# A nanobody against a cytochrome b5 heme-binding domain

The starting design is a nanobody (VHH) of 121 residues that sits with all three CDR loops against helices and loops of its target, a cytochrome b5 heme-binding domain-containing protein. All structures and binding effects described here are computed, and none has been measured.

Target sequence: MAGKFEPKVPVQLDPPKDDPISPEELAKANGENGGKCYVAIKGIVYDVTGNKAYQPGGAYHVFAGKDASRALGKTSTKPEDVSPEWRDLPEKEQSTLNDWITFFSKRYNVVGKVQGATNFE

Starting design: EVQLVESGGGLVQPGRSLTLSCAASGFAFFRYMMTWYRQAPGKQRELVAFIDFFVKGYADSVKGRFTISRDNAKNSIYLQMNSLRPEDTALYYCAAQHAFTVPIEENVDYWGQGTQVTVSS

Backbone model:
Amino acid sequence: MAGKFEPKVPVQLDPPKDDPISPEELAKANGENGGKCYVAIKGIVYDVTGNKAYQPGGAYHVFAGKDASRALGKTSTKPEDVSPEWRDLPEKEQSTLNDWITFFSKRYNVVGKVQGATNFE
Amino acid sequence: EVQLVESGGGLVQPGRSLTLSCAASGFAFFRYMMTWYRQAPGKQRELVAFIDFFVKGYADSVKGRFTISRDNAKNSIYLQMNSLRPEDTALYYCAAQHAFTVPIEENVDYWGQGTQVTVSS
Repeated sequence: MAGKFEPKVPVQLDPPKDDPISPEELAKANGENGGKCYVAIKGIVYDVTGNKAYQPGGAYHVFAGKDASRALGKTSTKPEDVSPEWRDLPEKEQSTLNDWITFFSKRYNVVGKVQGATNFE
Repeated sequence: EVQLVESGGGLVQPGRSLTLSCAASGFAFFRYMMTWYRQAPGKQRELVAFIDFFVKGYADSVKGRFTISRDNAKNSIYLQMNSLRPEDTALYYCAAQHAFTVPIEENVDYWGQGTQVTVSS
């Protein structure tokens, strides 16, 4: 389906960046105090700053400052599912994860890659 | 063409139940948060309930009485309204917005025409 992941209002995105982002830097970008908010997916770091759904009290705050790969594949907000490990997921869940990656890539700037990550592929 | 078609409204006595339905077409239903809003005469339209893939939620005024549900195979959502009160009298709208956004009117992409619910003796 053409446009199935396109936002209704076009988003101007920066070219993706390759900057290494340490796990500690990722964890600090958790949307607290109006600060930066990052979500990593397959080790790729997306800037979701300003989206209140990821801020404290928001429904998706559990993903803030973390790699949400497994949780997105499983369609889960359980804290134990918020982790980088996705390769053992069933094929349908891996497909779901890839759909969410497409969704994020059309809406949020990529600001780097998690340093030391091994879940890119 | 995007269509959201509400049904199930009507006149009921206080304390009774109604189920509203909303059938969606013309967009990628699987990637949308679906919401119910209501507007009483002379009042601002207000959120009643929302549901996406991960979470659902309710306005405080309806918690414990209303249940939102979703059937992705039928591209439909439902609002089970129990223990209805005269204060629930309103035009009820089905609405759609992209996932991972805050459930507020400003984020709504598509609106239905509404179905009237009247609770009176």

Numbering is sequential along each chain, not by an antibody scheme. In CDR1, Ala28 touches target Lys4 and Arg31 pairs with target Asp99. CDR2 lays Phe53 and Phe54 against a patch around target Thr75 and Trp100. CDR3 sets Phe100 among the target's aromatic side chains, while its Val102 and Asp109 meet target Lys52 and Lys8, respectively. Each design is made from, and compared with, the best so far, called the incumbent.

## 1. D52Y and F54L

Two CDR2 residues change together. Asp52 hydrogen-bonds to target Tyr60, and Phe54 rests against target Tyr60, Leu72, Thr75, Ser76, Thr77 and Trp100. The design ranks worse than the start. It has no reliable pose, so the loss of the carboxylate, the ring or both could be responsible.

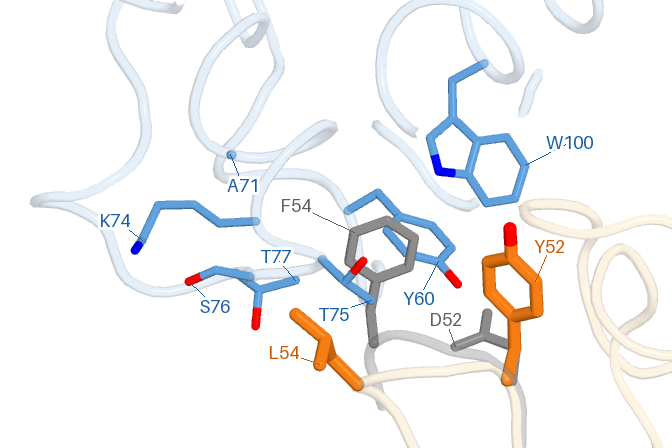
D52Y and F54L overlaid on the incumbent's pose, with old side chains gray, new ones orange and target residues, including Tyr60, Thr75 and Trp100, blue. These views use one predicted model apiece and draw its polar contacts as dashes; only those that persist from model to model count as bonds in the text.

## 2. F54V

Binder Phe54, which lies between target Tyr60 and the Thr75 loop, now changes alone, to valine. This design underperforms in silico, and its placement is uncertain. A side chain that branches next to the backbone may suit this part of CDR2 poorly.

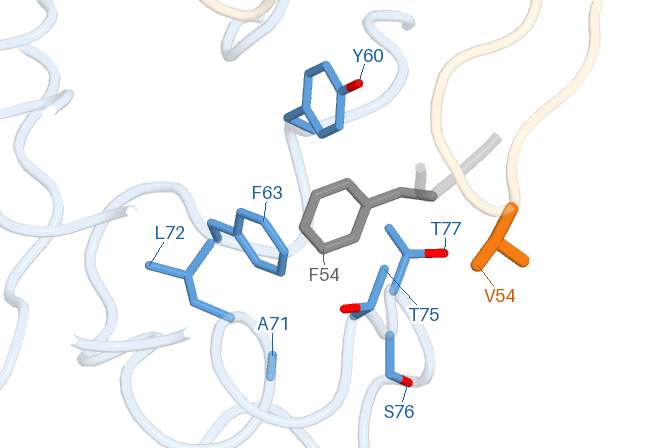
F54V overlaid on the incumbent's pose, near target Tyr60, Phe63, Leu72 and Thr75.

## 3. V102I

Val102 of CDR3 leans on target Lys52 and Ala53, and isoleucine extends it by one carbon. The modelled interaction gets weaker. No dependable pose shows why, though the site may have little room for extra length.

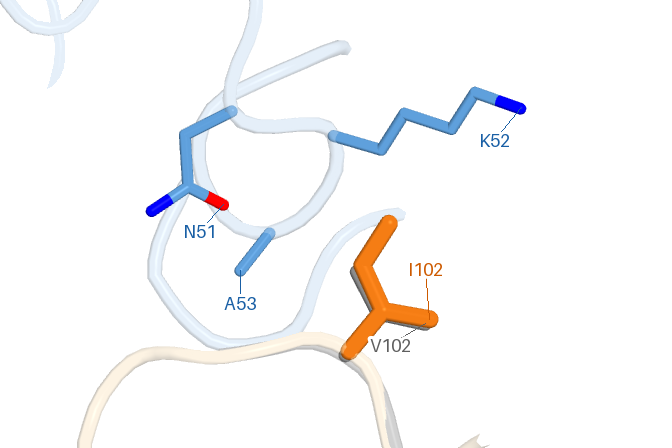
V102I superimposed on the incumbent's pose, beside target Asn51, Lys52 and Ala53.

## 4. R31G

Arg31 of CDR1 forms a salt bridge with target Asp99 and also lies against target Phe5 and Trp100. Glycine removes the entire side chain. The design ranks far better and becomes the incumbent.

Gly31 only grazes target Phe103. Elsewhere, binder Phe30 now reaches target Trp100 and binder Tyr110 reaches target Lys8, while binder His98 leaves target Phe103. Arginine's bulk may have hindered a better seating, or glycine may free the loop to bend. A salt bridge does not guarantee that a residue helps overall.

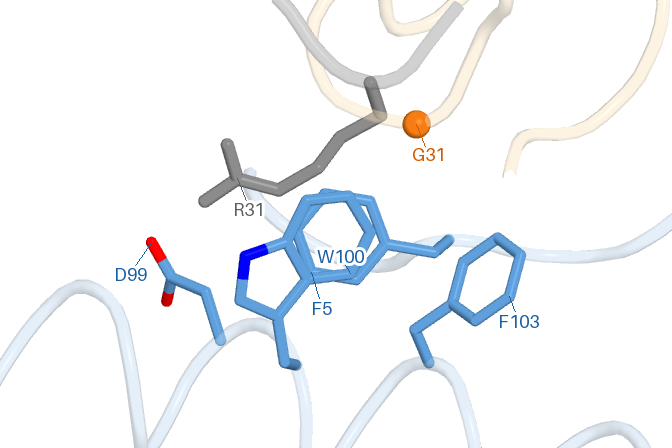
R31G with target Phe5, Asp99, Trp100 and Phe103.

## 5. F54Y

This mutation adds a hydroxyl to binder Phe54, whose ring contacts target Tyr60, Leu72, Trp100 and the Thr75 loop. Computed binding goes down sharply, and the complex cannot be placed with confidence. The hydroxyl plausibly crowds the patch or is buried without a hydrogen-bond partner.

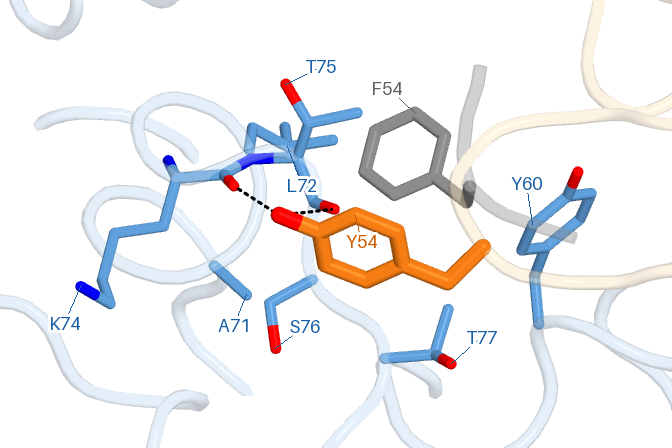
F54Y with target Tyr60, Ala71, Leu72 and Thr75.

## 6. F100I and Y110E

Both mutations fall in CDR3. Phe100 nestles among target Tyr54, Tyr60, Leu72, Trp100, Phe103 and Phe104, with a backbone hydrogen bond to target Asn51, while Tyr110 touches target Lys8. The design ranks far lower and yields no trustworthy pose. Isoleucine probably cannot stand in for a flat ring in this aromatic pocket, but the glutamate may contribute too.

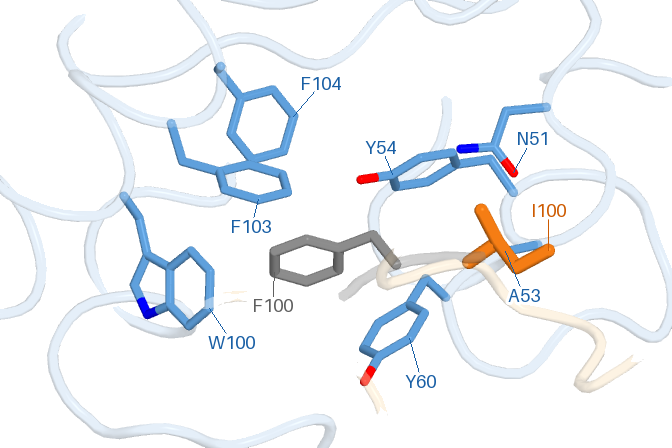
F100I overlaid on the incumbent's pose, among target Tyr54, Tyr60, Trp100, Phe103 and Phe104.

## 7. F100W and Y110D

Here binder Phe100, in the aromatic pocket, becomes tryptophan, and binder Tyr110, beside target Lys8, becomes aspartate. The pair underperforms in silico by a wide margin.

The tryptophan keeps the pocket contacts and adds target Phe63. Asp110 forms a salt bridge with target Lys8, but binder Asp109 loses its backbone hydrogen bond to that lysine. Crowding in the pocket or the lost bond could outweigh the gains; this design cannot separate them.

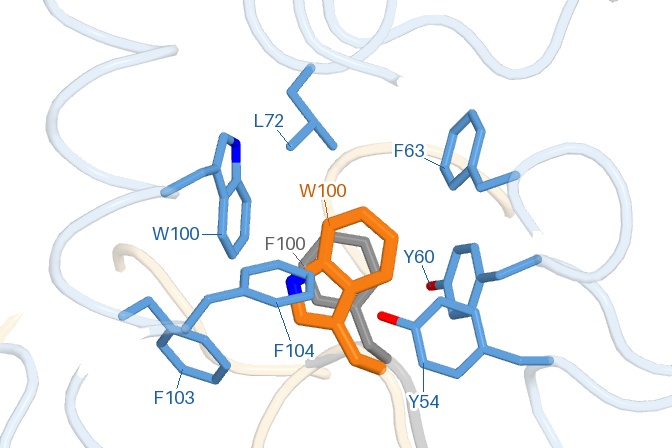
F100W among target Tyr54, Tyr60, Phe63, Leu72 and Trp100.

## 8. V102D

Aspartate replaces binder Val102, putting a negative charge where valine meets target Lys52 and Ala53. The modelled interaction gets much weaker. Asp102 still touches Lys52, but forms no salt bridge and loses Ala53. It likely pays for shedding water without gaining a partner. Together with V102I, this suggests a preference for a compact, nonpolar group.

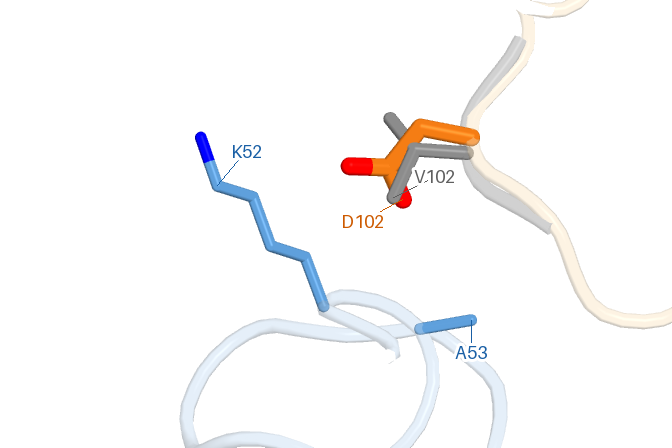
V102D beside target Lys52 and Ala53.

## 9. A99Y

Ala99 of CDR3, which touches target Trp100, grows into tyrosine. The design ranks far worse. Tyr99 contacts both Trp100 and Phe103 of the target, so the contacts alone do not explain the drop. A long, rigid ring may be hard to accommodate right beside binder Phe100.

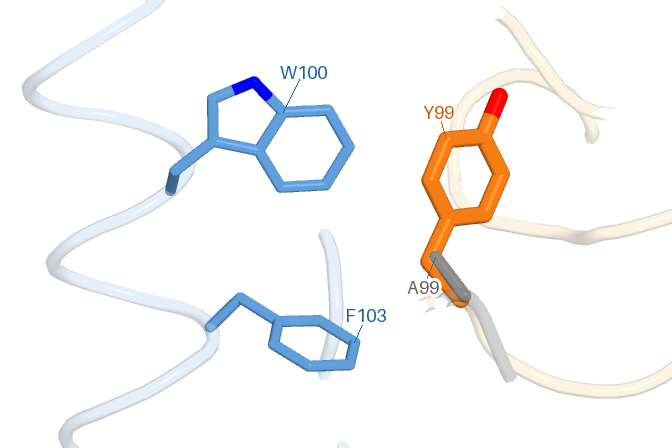
A99Y with target Trp100 and Phe103.

## 10. H98P

In the incumbent, His98 of CDR3 touches target Pro7 and Arg107 and hydrogen-bonds to the arginine. Proline takes its place. Computed binding goes up, and H98P is carried forward with R31G.

Pro98 makes no lasting contact with the target, while binder Phe30 gains one with target Thr96. The benefit is probably indirect: proline restricts the backbone and may hold CDR3 in a shape that presents Phe100 well.

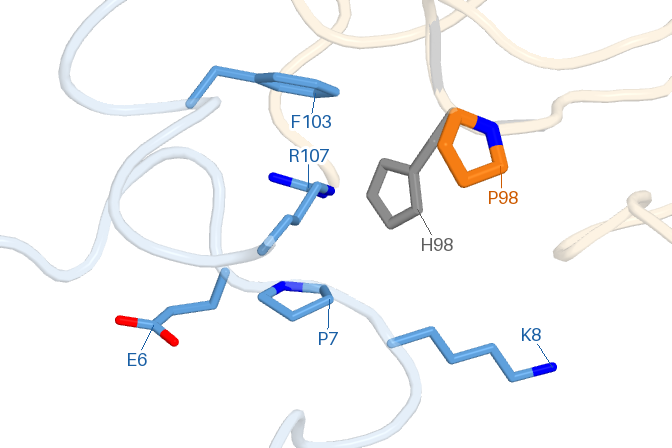
H98P with target Pro7, Lys8, Phe103 and Arg107.

## 11. F100W

Tryptophan again replaces binder Phe100 in the aromatic pocket, this time as the only mutation. The design ranks far lower than the incumbent. As before, the indole retains the contacts and the backbone hydrogen bond, and extends to target Phe63. F100W is thus enough to cause a large drop, perhaps because the bigger ring strains a pocket that phenylalanine already fills.

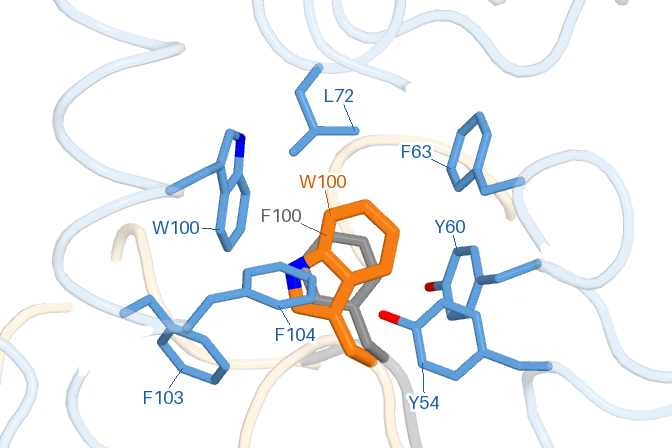
F100W surrounded by target Tyr54, Tyr60, Phe63, Trp100 and Phe104.

## 12. A99I

Binder Ala99, now touching target Trp100 and Phe103, becomes isoleucine. The ranking is about the same, and the incumbent stays. Ile99 keeps both partners, while binder Phe30 loses target Thr96. The position seems to accept moderate aliphatic bulk without profiting from it, in contrast to the tyrosine ring.

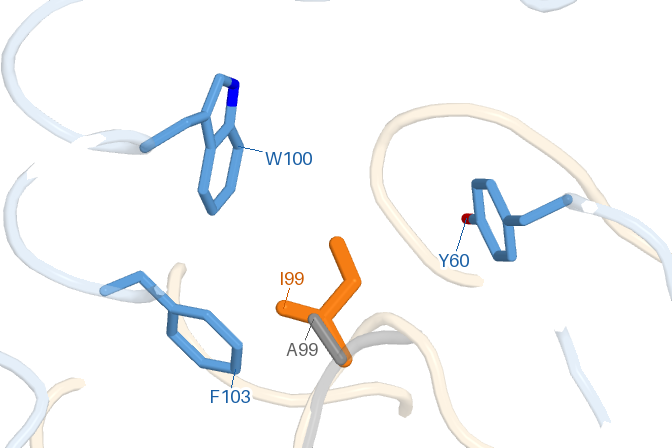
A99I with target Tyr60, Trp100 and Phe103.

## 13. D52E and F100N

Binder Asp52, the hydrogen-bond partner of target Tyr60, lengthens to glutamate, and binder Phe100 in the pocket becomes asparagine. Computed binding falls steeply, and no reliable pose emerges. A small polar amide among hydrophobic rings is a likely cause, although the shifted carboxylate cannot be excluded.

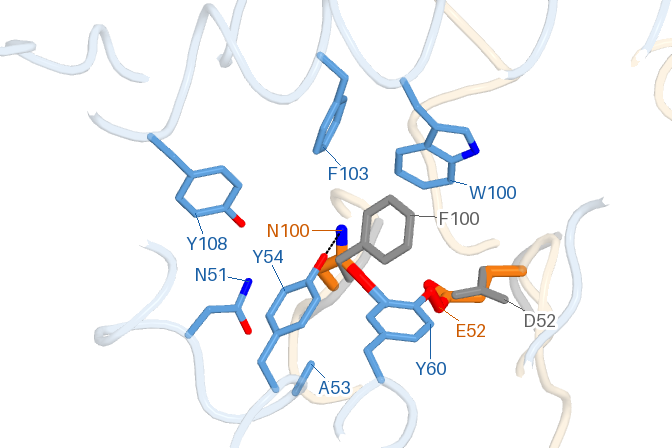
D52E and F100N overlaid on the incumbent's pose, with target Asn51, Tyr54, Tyr60 and Trp100.

## 14. F30R

Phe30 of CDR1 lies across target Phe5, Thr96, Asp99 and Trp100. With arginine in its place, the design ranks about level with the incumbent and is not kept. Arg30 merely brushes Phe5 and Trp100 and makes no salt bridge to Asp99. Since thinning these contacts costs so little, the ring is probably a minor contributor.

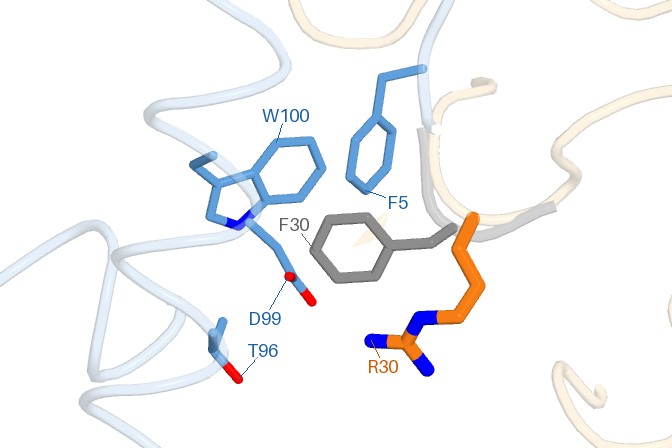
F30R with target Phe5, Thr96, Asp99 and Trp100.

## 15. F100R

Arginine replaces binder Phe100 amid target Leu72 and the surrounding aromatic rings. The modelled interaction gets far weaker, and the pose is uncertain. Although arginine can stack on rings, burying its charge in this hydrophobic pocket probably costs more than stacking returns.

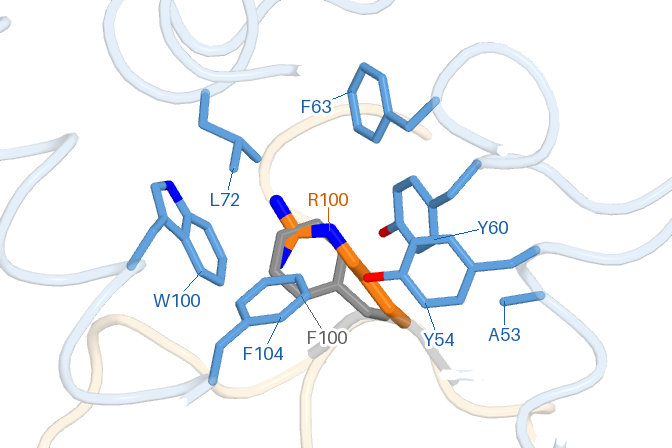
F100R superimposed on the incumbent's pose, among target Tyr54, Tyr60, Phe63, Leu72 and Trp100.

## 16. F30M and F54G

Methionine replaces binder Phe30, which touches target Phe5, Thr96, Asp99 and Trp100. Glycine replaces binder Phe54, which covers target Tyr60, Leu72, Trp100 and the Thr75 loop. The design outperforms the incumbent in silico, and both mutations are kept.

Met30 retains its predecessor's partners, while Gly54 only skims target Thr75. Binder Phe53 now covers the vacated patch, gaining target Tyr60 and Phe63, and binder Asp52 adds a backbone hydrogen bond to Tyr60. Glycine may permit a rearrangement of CDR2 that leucine, valine and tyrosine do not. Neither mutation is tested alone, however, so the gain belongs to the pair.

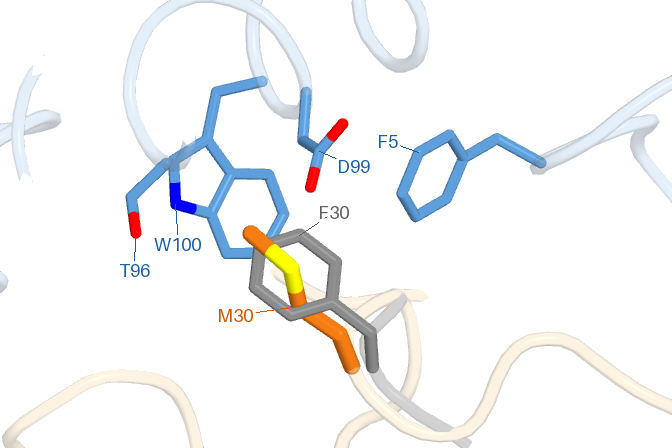
F30M with target Phe5, Thr96, Asp99 and Trp100.

## 17. F53V

Binder Phe53, now spanning target Tyr60, Phe63, Leu72, Trp100 and the Thr75 loop, shrinks to valine. Computed binding is essentially unchanged, and the incumbent stays.

Val53 still touches target Tyr60, Thr75 and Trp100, and it makes a backbone hydrogen bond to Tyr60 as binder Asp52 loses its own. Binder Val55 gains target Ala59 and Thr77. The loop appears to compensate by sharing out its contacts.

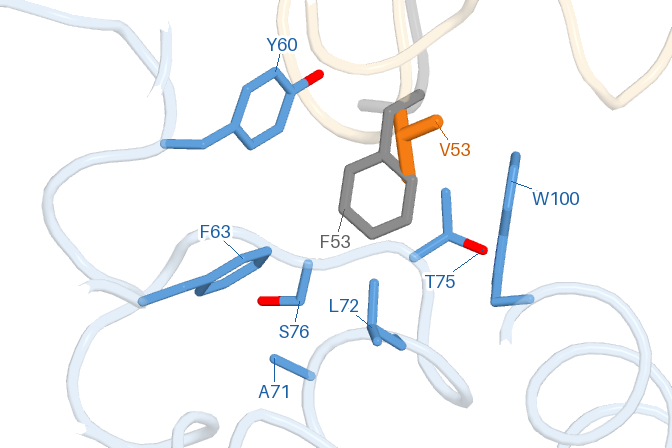
F53V with target Tyr60, Phe63, Leu72, Thr75 and Trp100.

## What this target wants from a binder

The best overall is design 16, which carries F30M, R31G, F54G and H98P. It ranks far better than the start, and its interface is predicted with confidence.

Final design: EVQLVESGGGLVQPGRSLTLSCAASGFAFMGYMMTWYRQAPGKQRELVAFIDFGVKGYADSVKGRFTISRDNAKNSIYLQMNSLRPEDTALYYCAAQPAFTVPIEENVDYWGQGTQVTVSS

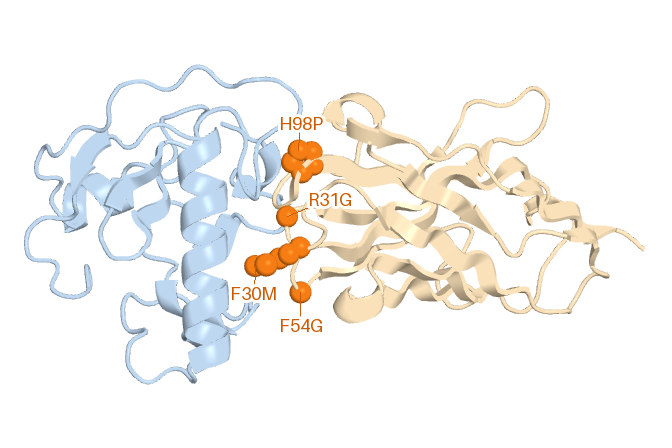
The final complex, with the target pale blue, the binder pale orange and the side chains that differ from the start as orange spheres.

The predictions favor phenylalanine at binder position 100, in the pocket lined by target Tyr54, Tyr60, Leu72, Trp100 and Phe104. Tryptophan or arginine there ranks far worse, as do the paired mutations that include isoleucine or asparagine. Nearby, they favor valine at binder position 102 over isoleucine or aspartate, and alanine or isoleucine at 99 over tyrosine.

In CDR2, the favored arrangement has Asp52 hydrogen-bonded to target Tyr60, a nonpolar residue at 53 (phenylalanine or valine) against target Thr75 and Trp100, and glycine at 54, which is tested only alongside Met30. Valine and tyrosine at 54 are disfavored. Binder position 30 appears tolerant, and binder Asp109 and Tyr110 meet target Lys8, though their separate contributions are unknown.

Around these contacts, the predictions favor residues that seem to shape the binder's loops: glycine at 31 and proline at 98, even at the price of a salt bridge and a hydrogen bond. They argue against adding bulk in or beside the aromatic pocket merely to touch more of the target.